Biochemist: The target is an Sce7726 family protein from Actinomycetes: MRDADVRKSLHLWLRDEHRAELDATRILDEMDVAGQVRIDTVVLNGSFAGFEIKSASDTLRRLPRQIEVYSQVLDFATLVVAKNHAAKAKDLLPRWWGVIEASSVSDGVQLRRVRKARRNATIDPMTLCTLLWRQETLSELEIRGTDAGVRSKPNRFLWERLAETVSPDELRDIVRERVKFRAGWRAETPSPLHA

The starting binder is a nanobody, numbered sequentially along its chain: QVKLEESGGGLVQAGGSLRLSCAASERIRSNRAMAWFRQAPGAEREFVAVIYWLLGFPYYADSVKGRFTISRDNAKVTVYLQMNNLKREDTAVYFCAVSSGLGALRRPERYAYWGQGTQVTVSS

Folding the sequences together gives this model.
């Protein structure tokens, strides 16, 4: 069982799970976070949910780092893990992470939810801001009247200003909505303005 | 529960350099940023520099920009402050701090964990 097989099954499972709200749901693959990790699959609707895939052919070597970084930006995080890794992987996960077990079947990969994700109590506002494009960040600052003195500065100053002037919960909503409704996201290259 | 140990302070002539170090007893999962503050006699603690741990983004007080550089070593769980072209007004006790909160990290009230401080004295 390979990553592509698990990813295909995960997409079908997610589309079915969200079938009543598909028009308000965006599913994206390979989301970069601050150049540190790449989230395998994210789901954006009323929440910012992320999924890490560990197929039978993977190691768990990167998982601790992935847990650390994913936990800074996601509302919900779930590990989709092949049976041979499940016990060891669960020992590494924070309790608020969900677990979906992947098994080989005659015509693909079967998924079974072992543990439901809980809402992440704490995010990192600065890491979360790095998901915004420059123009999105400028727009949010302009809307709030907080852009003075930083408009021409590098992205990190825009991100700092936004993180300093909105609550963590408001920032979750800003980032989720911007990424969800981003016009250039569908299978296109990442924005060159992303730090 | 994070313990911070500063080192590298001392007496130096104006125009000279010092490098401060601050070692943390452990890397905590929510370790967002580490900062340097300073306090001259009879004054309040003032922000000097901060570095975000994951992102590596440094920020400086206007009074030290271009002269001071903050950096980190992930393996040693240590933050450094390289201070060049020191001036008499840089004389203070320098404190290392780790953020406990989010938002305005230039303010001392955002920091829950503090070192004991190291004296920097700049003579003419």
């Amino acid at each position: 069982m390979r990553d592509a097989d698990v990813r295909k099954s995960l997409h079908l499972w997610l589309r079915d799970e969200h079938r009543a709200e598909l028009d308000a749901t965006r599913i994206l693959d390979e989301m970069d976070v601050a150049g540190q990790v790449r989230i395998d699959t994210v789901v954006l609707n009323g929440s910012f949910a992320g999924f890490e895939i560990k197929s039978a052919s993977d190691t768990l070597r990167r998982l601790p780092r992935q847990i650390e970084v994913y936990s800074q930006v996601l509302d919900f995080a779930t590990l989709v893990v092949a049976k041979n890794h499940a016990a060891k992987a669960k020992d590494l996960l924070p309790r608020w992470w969900g677990v979906i077990e992947a098994s080989s079947v005659s015509d693909g990969v079967q998924l079974r939810r072992v543990r439901k994700a809980r809402r992440n109590a704490t995010i990192d506002p600065m890491t979360l801001c790095t998901l915004l494009w420059r123009q999105e960040t400028l727009s949010e600052l302009e809307i709030r009247g907080t852009d003075a003195g930083v408009r021409s500065k590098p992205n990190r100053f825009l991100w700092e200003r936004l993180a300093e002037t909105v609550s963590p919960d408001e920032l979750r909503d800003i980032v989720r909505e911007r990424v969800k409704f981003r016009a250039g996201w569908r299978a296109e290259t990442p924005s060159p303005l992303h730090a | 529960q994070v313990k911070l140990e500063e080192s590298g302070g001392g007496l130096v002539q104006a125009g000279g350099s010092l490098r401060l170090s601050c070692a943390a007893s452990e890397r905590i999962r929510s370790n967002r940023a580490m900062a340097w503050f300073r306090q001259a006699p009879g004054a309040e603690r003032e922000f000097v520099a901060v570095i975000y741990w994951l992102l590596g983004f440094p920020y400086y007080a206007d009074s030290v920009k271009g002269r001071f550089t903050i950096s980190r070593d992930n393996a040693k769980v240590t933050v450094y402050l390289q201070m060049n072209n020191l001036k008499r007004e840089d004389t203070a006790v320098y404190f290392c701090a780790v953020s406990s909160g989010l938002g305005a990290l230039r303010r001392p009230e955002r920091y829950a964990y503090w070192g004991q401080g190291t004296q920097v004295t700049v003579s003419s």

Where does it sit?

Structural biologist: On a mostly helical surface. CDR2 covers a nonpolar patch around target Met126 and Trp159, while CDR1 and CDR3 reach acidic residues nearby. Every structure and binding change here is a computed prediction, not a measurement.

Biochemist: How do leucine 105 to alanine and arginine 106 to asparagine alter recognition of the target?

Structural biologist: Predicted recognition worsens sharply. In CDR3, Leu105 has no steady contact, but Arg106 forms a salt bridge with target Glu160. Neutral asparagine cannot replace that charge, which may be why the candidate has no reliable pose.

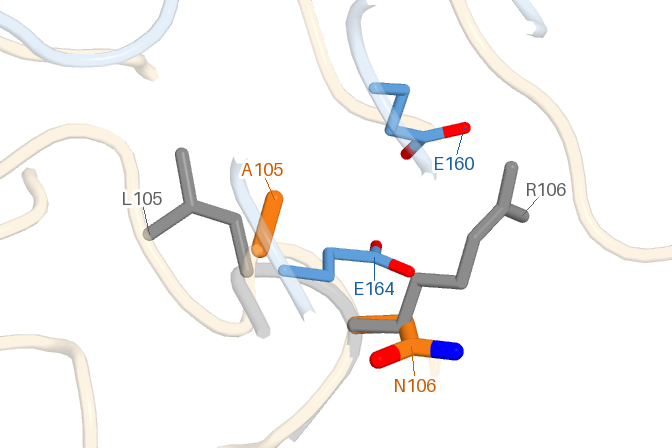
Arginine 106 to asparagine and leucine 105 to alanine on the earlier pose near target Glu160 and Glu164, with old side chains gray, new ones orange and target residues blue. In every panel, a dashed line is a polar contact in that particular model; the text counts only contacts that most of the models share.

Biochemist: Does a candidate with arginine 32 to alanine, leucine 54 to histidine, phenylalanine 57 to leucine and leucine 105 to isoleucine retain, exceed or fall short of the working design's binding?

Structural biologist: It is predicted to fall far short, with its placement uncertain. CDR1's Arg32 loses the charge that pairs with target Asp124. In CDR2, Leu54 lies against target Gln36 and Val69, and Phe57 against Met126, Arg156 and Trp159; polar histidine and smaller leucine may fit less well.

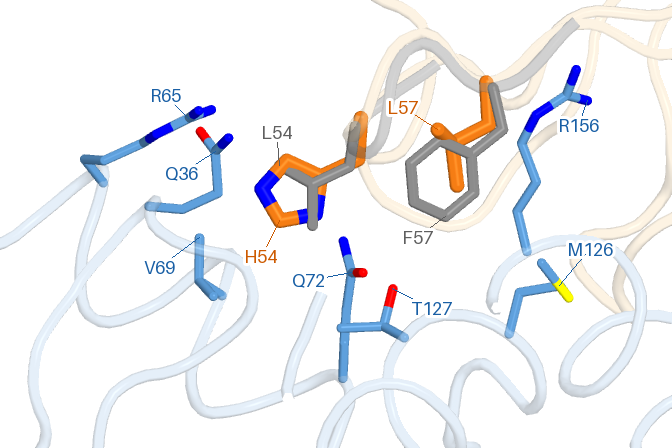
Leucine 54 to histidine and phenylalanine 57 to leucine on the earlier pose, near target Val69 and Met126.

Biochemist: Would tyrosine 52 to isoleucine and phenylalanine 57 to proline make the binder better?

Structural biologist: Probably not; it looks much worse, and no dependable pose emerges. Both CDR2 rings rest on target Met126, and aromatics suit methionine's polarisable sulfur. Proline may also distort the loop.

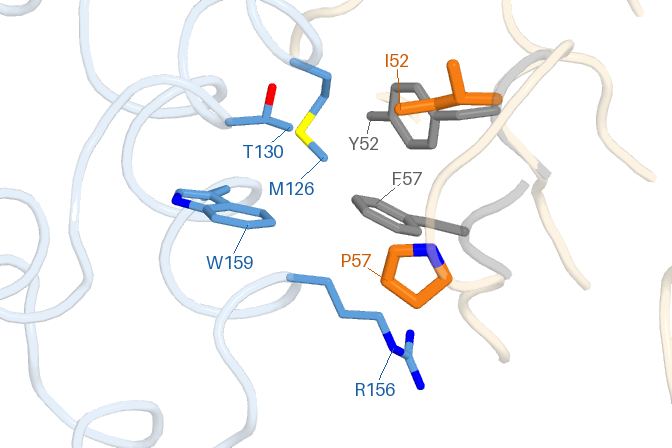
Phenylalanine 57 to proline and tyrosine 52 to isoleucine on the earlier pose, near target Met126 and Trp159.

Biochemist: Would ordering tyrosine 52 to proline, leucine 54 to isoleucine, phenylalanine 57 to isoleucine and leucine 102 to lysine give me a better binder?

Structural biologist: No, a far worse one is predicted, without a clear docking position. The same rings disappear, and a charge replaces CDR3's Leu102, which nestles against target Pro125 and Pro168. Either change could contribute.

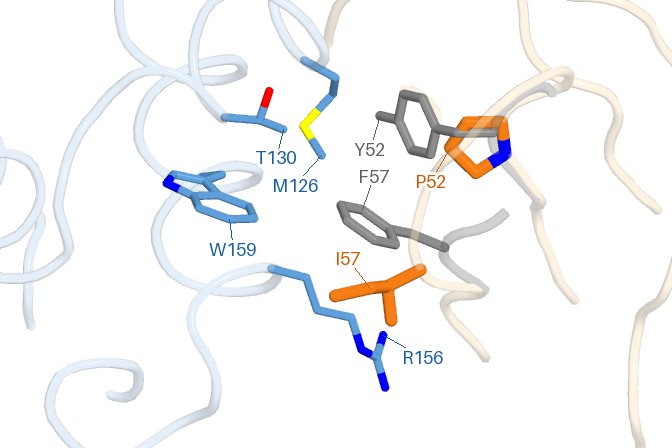
Phenylalanine 57 to isoleucine and tyrosine 52 to proline on the earlier pose, near target Met126 and Trp159.

Biochemist: If the binder carried arginine 32 to lysine, leucine 102 to aspartate, glycine 103 to leucine and leucine 105 to phenylalanine, would binding strengthen?

Structural biologist: No, it is expected to weaken greatly, and the pose is unresolved. Lysine keeps its charge, but aspartate puts an acid near target Asp124, where repulsion is plausible. Gly103 only grazes target Ala163 and Glu164, so leucine's effect there is unclear.

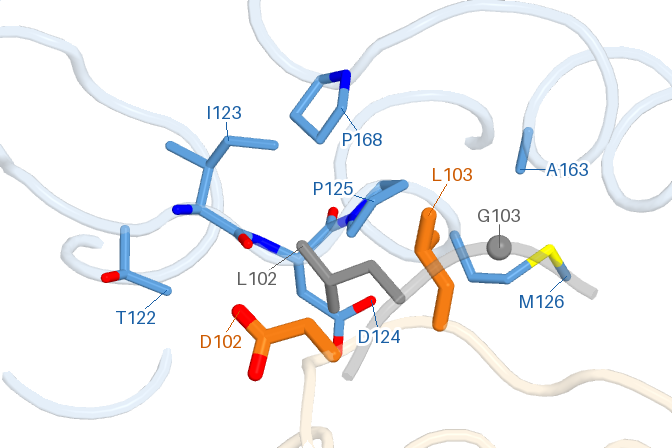
Glycine 103 to leucine and leucine 102 to aspartate on the earlier pose, near target Asp124, Pro125 and Ala163.

Biochemist: How do arginine 32 to glutamine, proline 58 to threonine, alanine 104 to serine and arginine 110 to lysine affect recognition?

Structural biologist: Predicted recognition deteriorates badly, leaving no trustworthy pose. Glutamine cannot form the salt bridge to target Asp124, and threonine may loosen CDR2 where Pro58's backbone hydrogen-bonds to target Arg156. The other positions contribute little direct contact.

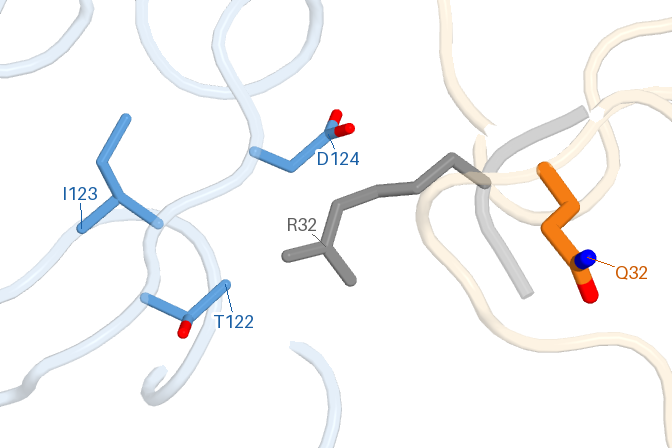
Arginine 32 to glutamine beside target Ile123 and Asp124.

Biochemist: With leucine 54 to glutamate and tyrosine 59 to phenylalanine, does binding match, exceed or trail the working design's?

Structural biologist: It trails far behind in the prediction, which cannot place it confidently. Glutamate brings charge against nonpolar target Val69. CDR2's Tyr59 lies on target Arg156, Phe157 and Glu160, and phenylalanine lacks the hydroxyl for its hydrogen bond to that arginine's backbone. This candidate cannot separate the effects.

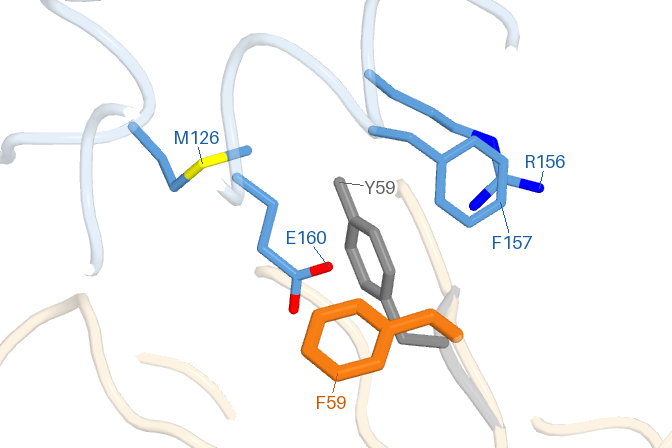
Tyrosine 59 to phenylalanine on the earlier pose, near target Arg156, Phe157 and Glu160.

Biochemist: Would tyrosine 59 to glutamate and leucine 102 to phenylalanine improve it?

Structural biologist: Probably not; it looks far worse, with no settled pose. An acid replaces the ring beside target Glu160, probably costing packing and adding repulsion. Phenylalanine might also crowd target Pro125 and Pro168.

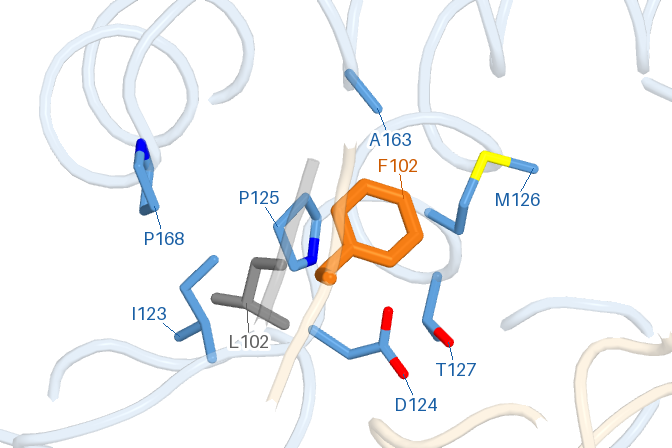
Leucine 102 to phenylalanine on the earlier pose, near target Pro125 and Pro168.

Biochemist: Should I order arginine 27 to lysine, arginine 32 to leucine, leucine 54 to tryptophan and arginine 106 to serine?

Structural biologist: No, the prediction is a much worse binder of uncertain orientation. Lysine might preserve Arg27's salt bridge from CDR1 to target Glu68, but target Asp124 and Glu160 lose their positive partners. Tryptophan may also be too bulky beside target Val69.

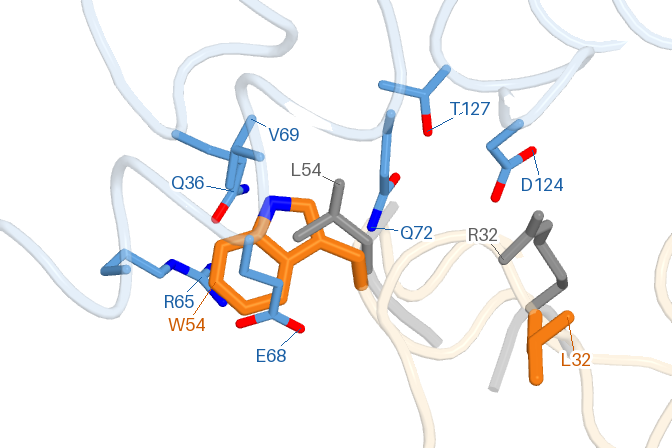
Leucine 54 to tryptophan and arginine 32 to leucine on the earlier pose, near target Val69 and Asp124.

Biochemist: Would binding get stronger with arginine 32 to glutamine and arginine 107 to lysine?

Structural biologist: No, it is predicted to weaken, and the pose is doubtful. CDR3's Arg107 has no steady contact and lysine conserves its charge, so losing the salt bridge to target Asp124 seems the likelier cause.

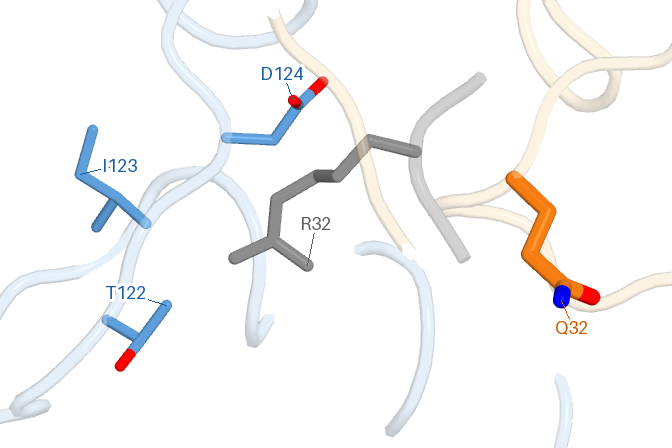
Arginine 32 to glutamine near target Thr122 and Asp124.

Biochemist: What do arginine 32 to glutamine and alanine 112 to aspartate do to recognition?

Structural biologist: Predicted recognition drops steeply, with no convincing pose. Target Asp124 again loses its charged partner. Ala112 has no lasting contact, so the contacts don't explain this larger drop; aspartate might disturb CDR3.

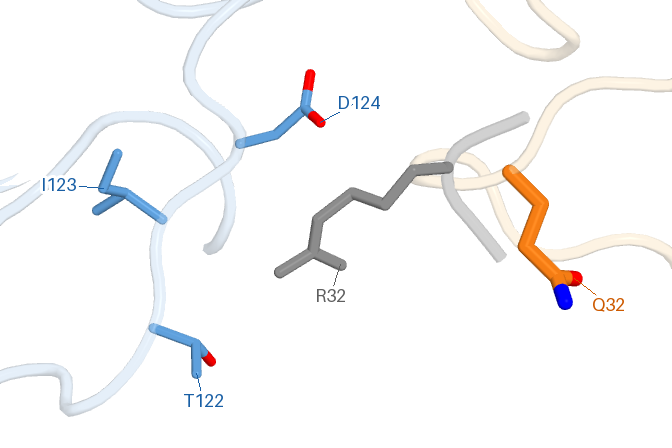
Arginine 32 to glutamine with target Thr122, Ile123 and Asp124.

Biochemist: Do tyrosine 52 to serine, leucine 54 to glutamate, phenylalanine 57 to alanine and proline 58 to valine retain, raise or lower binding?

Structural biologist: They lower predicted binding greatly, and the placement is unreliable. Small side chains replace the rings on target Met126, while charge arrives beside target Val69, plausibly dismantling CDR2's nonpolar face.

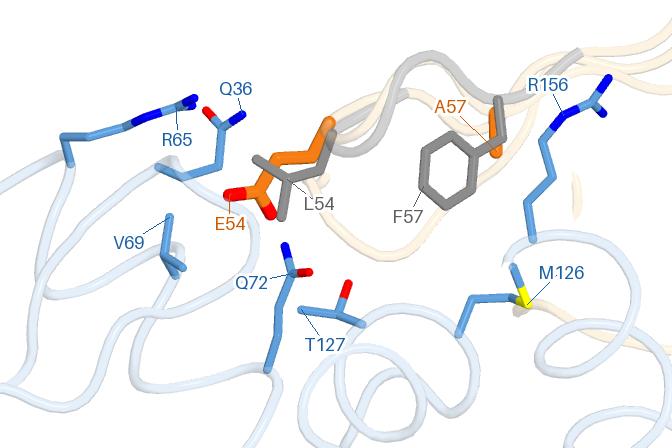
Phenylalanine 57 to alanine and leucine 54 to glutamate on the earlier pose, near target Val69 and Met126.

Biochemist: Would arginine 27 to tyrosine, arginine 29 to phenylalanine, leucine 102 to methionine and glycine 103 to arginine make it better?

Structural biologist: Probably, yes; it looks far better and becomes the working design. In CDR1, Tyr27 trades the salt bridge to target Glu68 for a hydrogen bond and packing. Phe29 brushes that glutamate, and unchanged Ser30 gains hydrogen bonds to it.

In CDR3, Met102 lies against target Asp124 instead of the prolines. Where glycine hardly reached, Arg103 packs against target Glu164 and hydrogen-bonds to the backbone of target Ala163 and Val166, while the binder's Ala104 gains a backbone hydrogen bond to Glu164. Arginine suits exposed carbonyls at a helix end, though no substitution here can be credited alone.

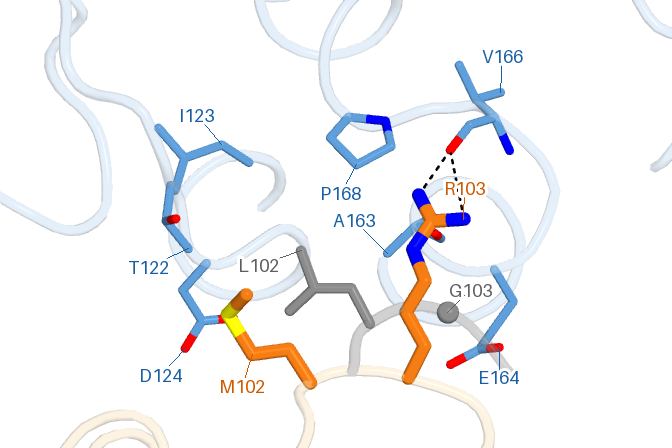
Glycine 103 to arginine and leucine 102 to methionine near target Asp124, Ala163, Glu164 and Val166.

Biochemist: Would ordering proline 58 to threonine and methionine 102 to leucine give me something better than I now have?

Structural biologist: No, a worse binder is predicted. Thr58 keeps the backbone hydrogen bond to target Arg156 but loses proline's packing against it, a possible cause. Leu102 still meets target Asp124, while the binder's Asn31 loses contact with target Gln72 and Asp124.

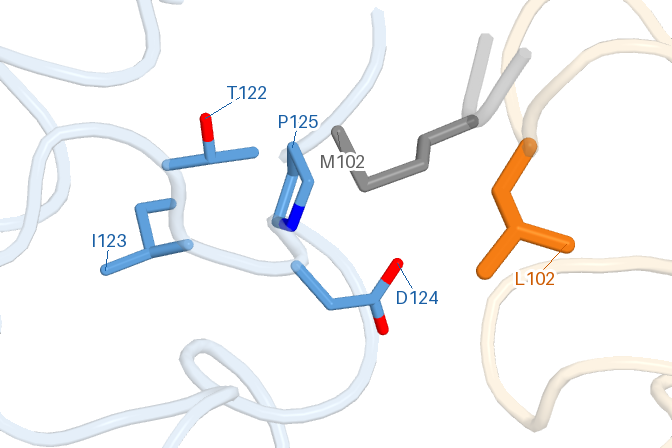
Methionine 102 to leucine beside target Asp124 and Pro125.

Biochemist: If it carried leucine 54 to phenylalanine and tyrosine 59 to tryptophan, would it bind more tightly?

Structural biologist: No, predicted binding weakens sharply and the pose becomes uncertain. Both side chains grow, so they may overfill their spaces, position 54 by target Gln36 and Val69, and position 59 by target Arg156, Phe157 and Glu160.

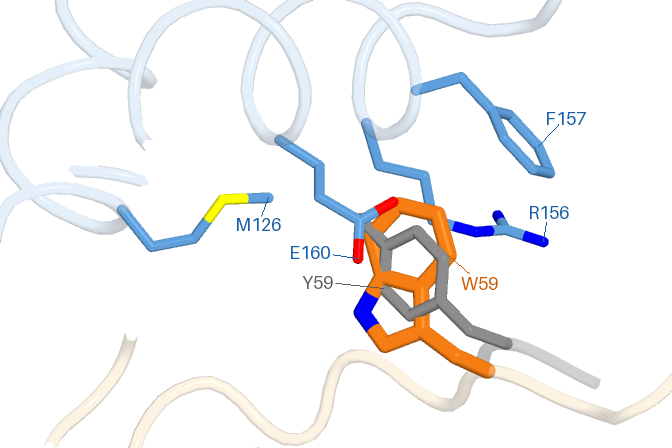
Tyrosine 59 to tryptophan near target Arg156, Phe157 and Glu160.

Biochemist: How do phenylalanine 29 to isoleucine and tyrosine 59 to phenylalanine change recognition?

Structural biologist: Predicted recognition improves, making this the working design. Ile29 still only skims target Glu68. Phe59 gives up the hydrogen bond to target Arg156 but keeps the ring's packing and adds target Met126. The binder's Tyr27 hydrogen bond and Asn31 contacts also lapse. Better nonpolar packing may compensate, and in hindsight glutamate 54 seems the likelier culprit in the earlier Phe59 candidate.

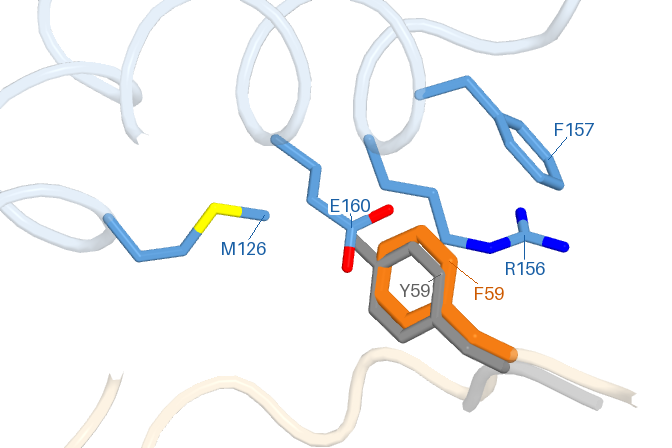
Tyrosine 59 to phenylalanine near target Met126, Arg156, Phe157 and Glu160.

Biochemist: With tyrosine 27 to arginine and tyrosine 52 to methionine, is binding retained, increased or reduced?

Structural biologist: It is greatly reduced in the prediction, with no firm pose. Tyr27 now only grazes target Glu68, whereas Tyr52 rests on target Met126 and hydrogen-bonds to Glu160. Methionine offers neither ring nor hydroxyl, making it the stronger suspect.

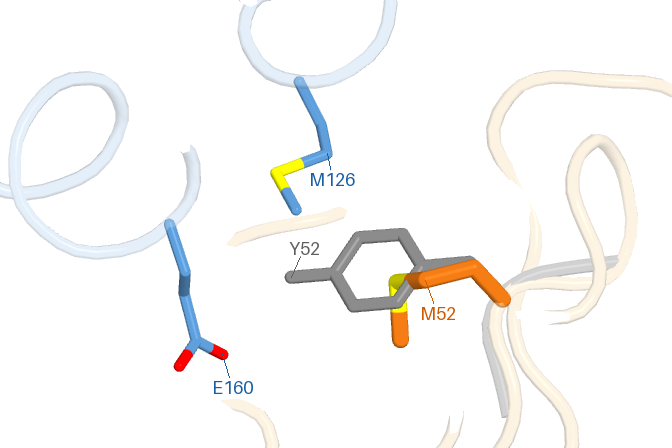
Tyrosine 52 to methionine on the earlier pose, near target Met126 and Glu160.

Biochemist: Would tyrosine 27 to lysine, proline 58 to phenylalanine, phenylalanine 59 to leucine and arginine 106 to proline help?

Structural biologist: Probably not; it looks much worse and cannot be placed with confidence. Proline's fit against target Arg156, the ring beside target Phe157 and the salt bridge to target Glu160 are all at stake, so blame cannot be assigned.

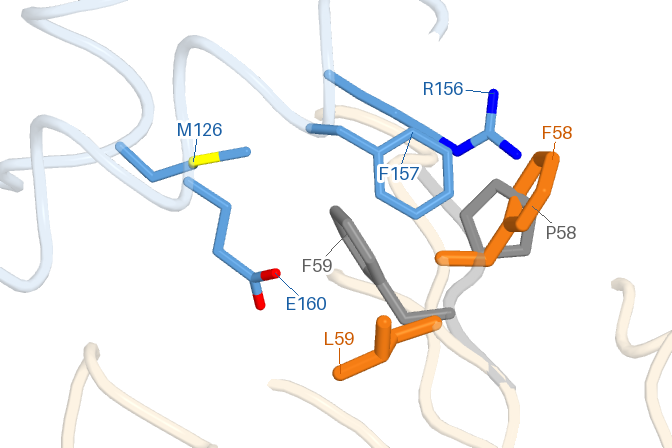
Phenylalanine 59 to leucine and proline 58 to phenylalanine on the earlier pose, near target Arg156 and Phe157.

Biochemist: Which design comes out best?

Structural biologist: The one carrying Tyr27, Ile29, Phe59, Met102 and Arg103. It is predicted to bind far better than the start, with moderate confidence in its interface: QVKLEESGGGLVQAGGSLRLSCAASEYIISNRAMAWFRQAPGAEREFVAVIYWLLGFPFYADSVKGRFTISRDNAKVTVYLQMNNLKREDTAVYFCAVSSGMRALRRPERYAYWGQGTQVTVSS

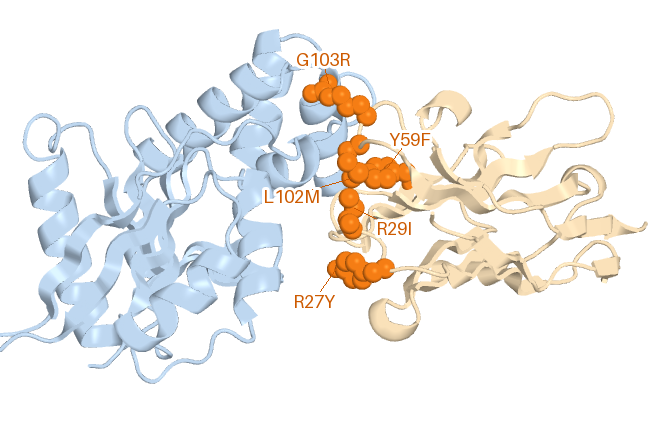
The final complex, with the target pale blue, the binder pale orange and side chains that differ from the start as orange spheres.

Biochemist: What does this target want from a binder?

Structural biologist: The predictions favor a nonpolar CDR2 face around target Met126, with aromatics at binder positions 52, 57 and 59, where the hydroxyl at 59 looks dispensable. They also favor Leu55 against target Met126 and Thr130, Leu54 against Val69, and Pro58 against Arg156.

Around that core they favor polar partners: Arg106 for target Glu160, Arg103 for the backbone of target Ala163 and Val166, the Ala104 backbone for target Glu164, and Ser30 for target Glu68 and Gln72. Keeping Arg32 is prudent, although its salt bridge is not among the final design's main contacts.

They disfavor removing CDR2's rings, placing acids at 54, 59 or 102, enlarging 54 or 59, and removing the charge at 106. Since substitutions always come in groups, each preference remains an inference.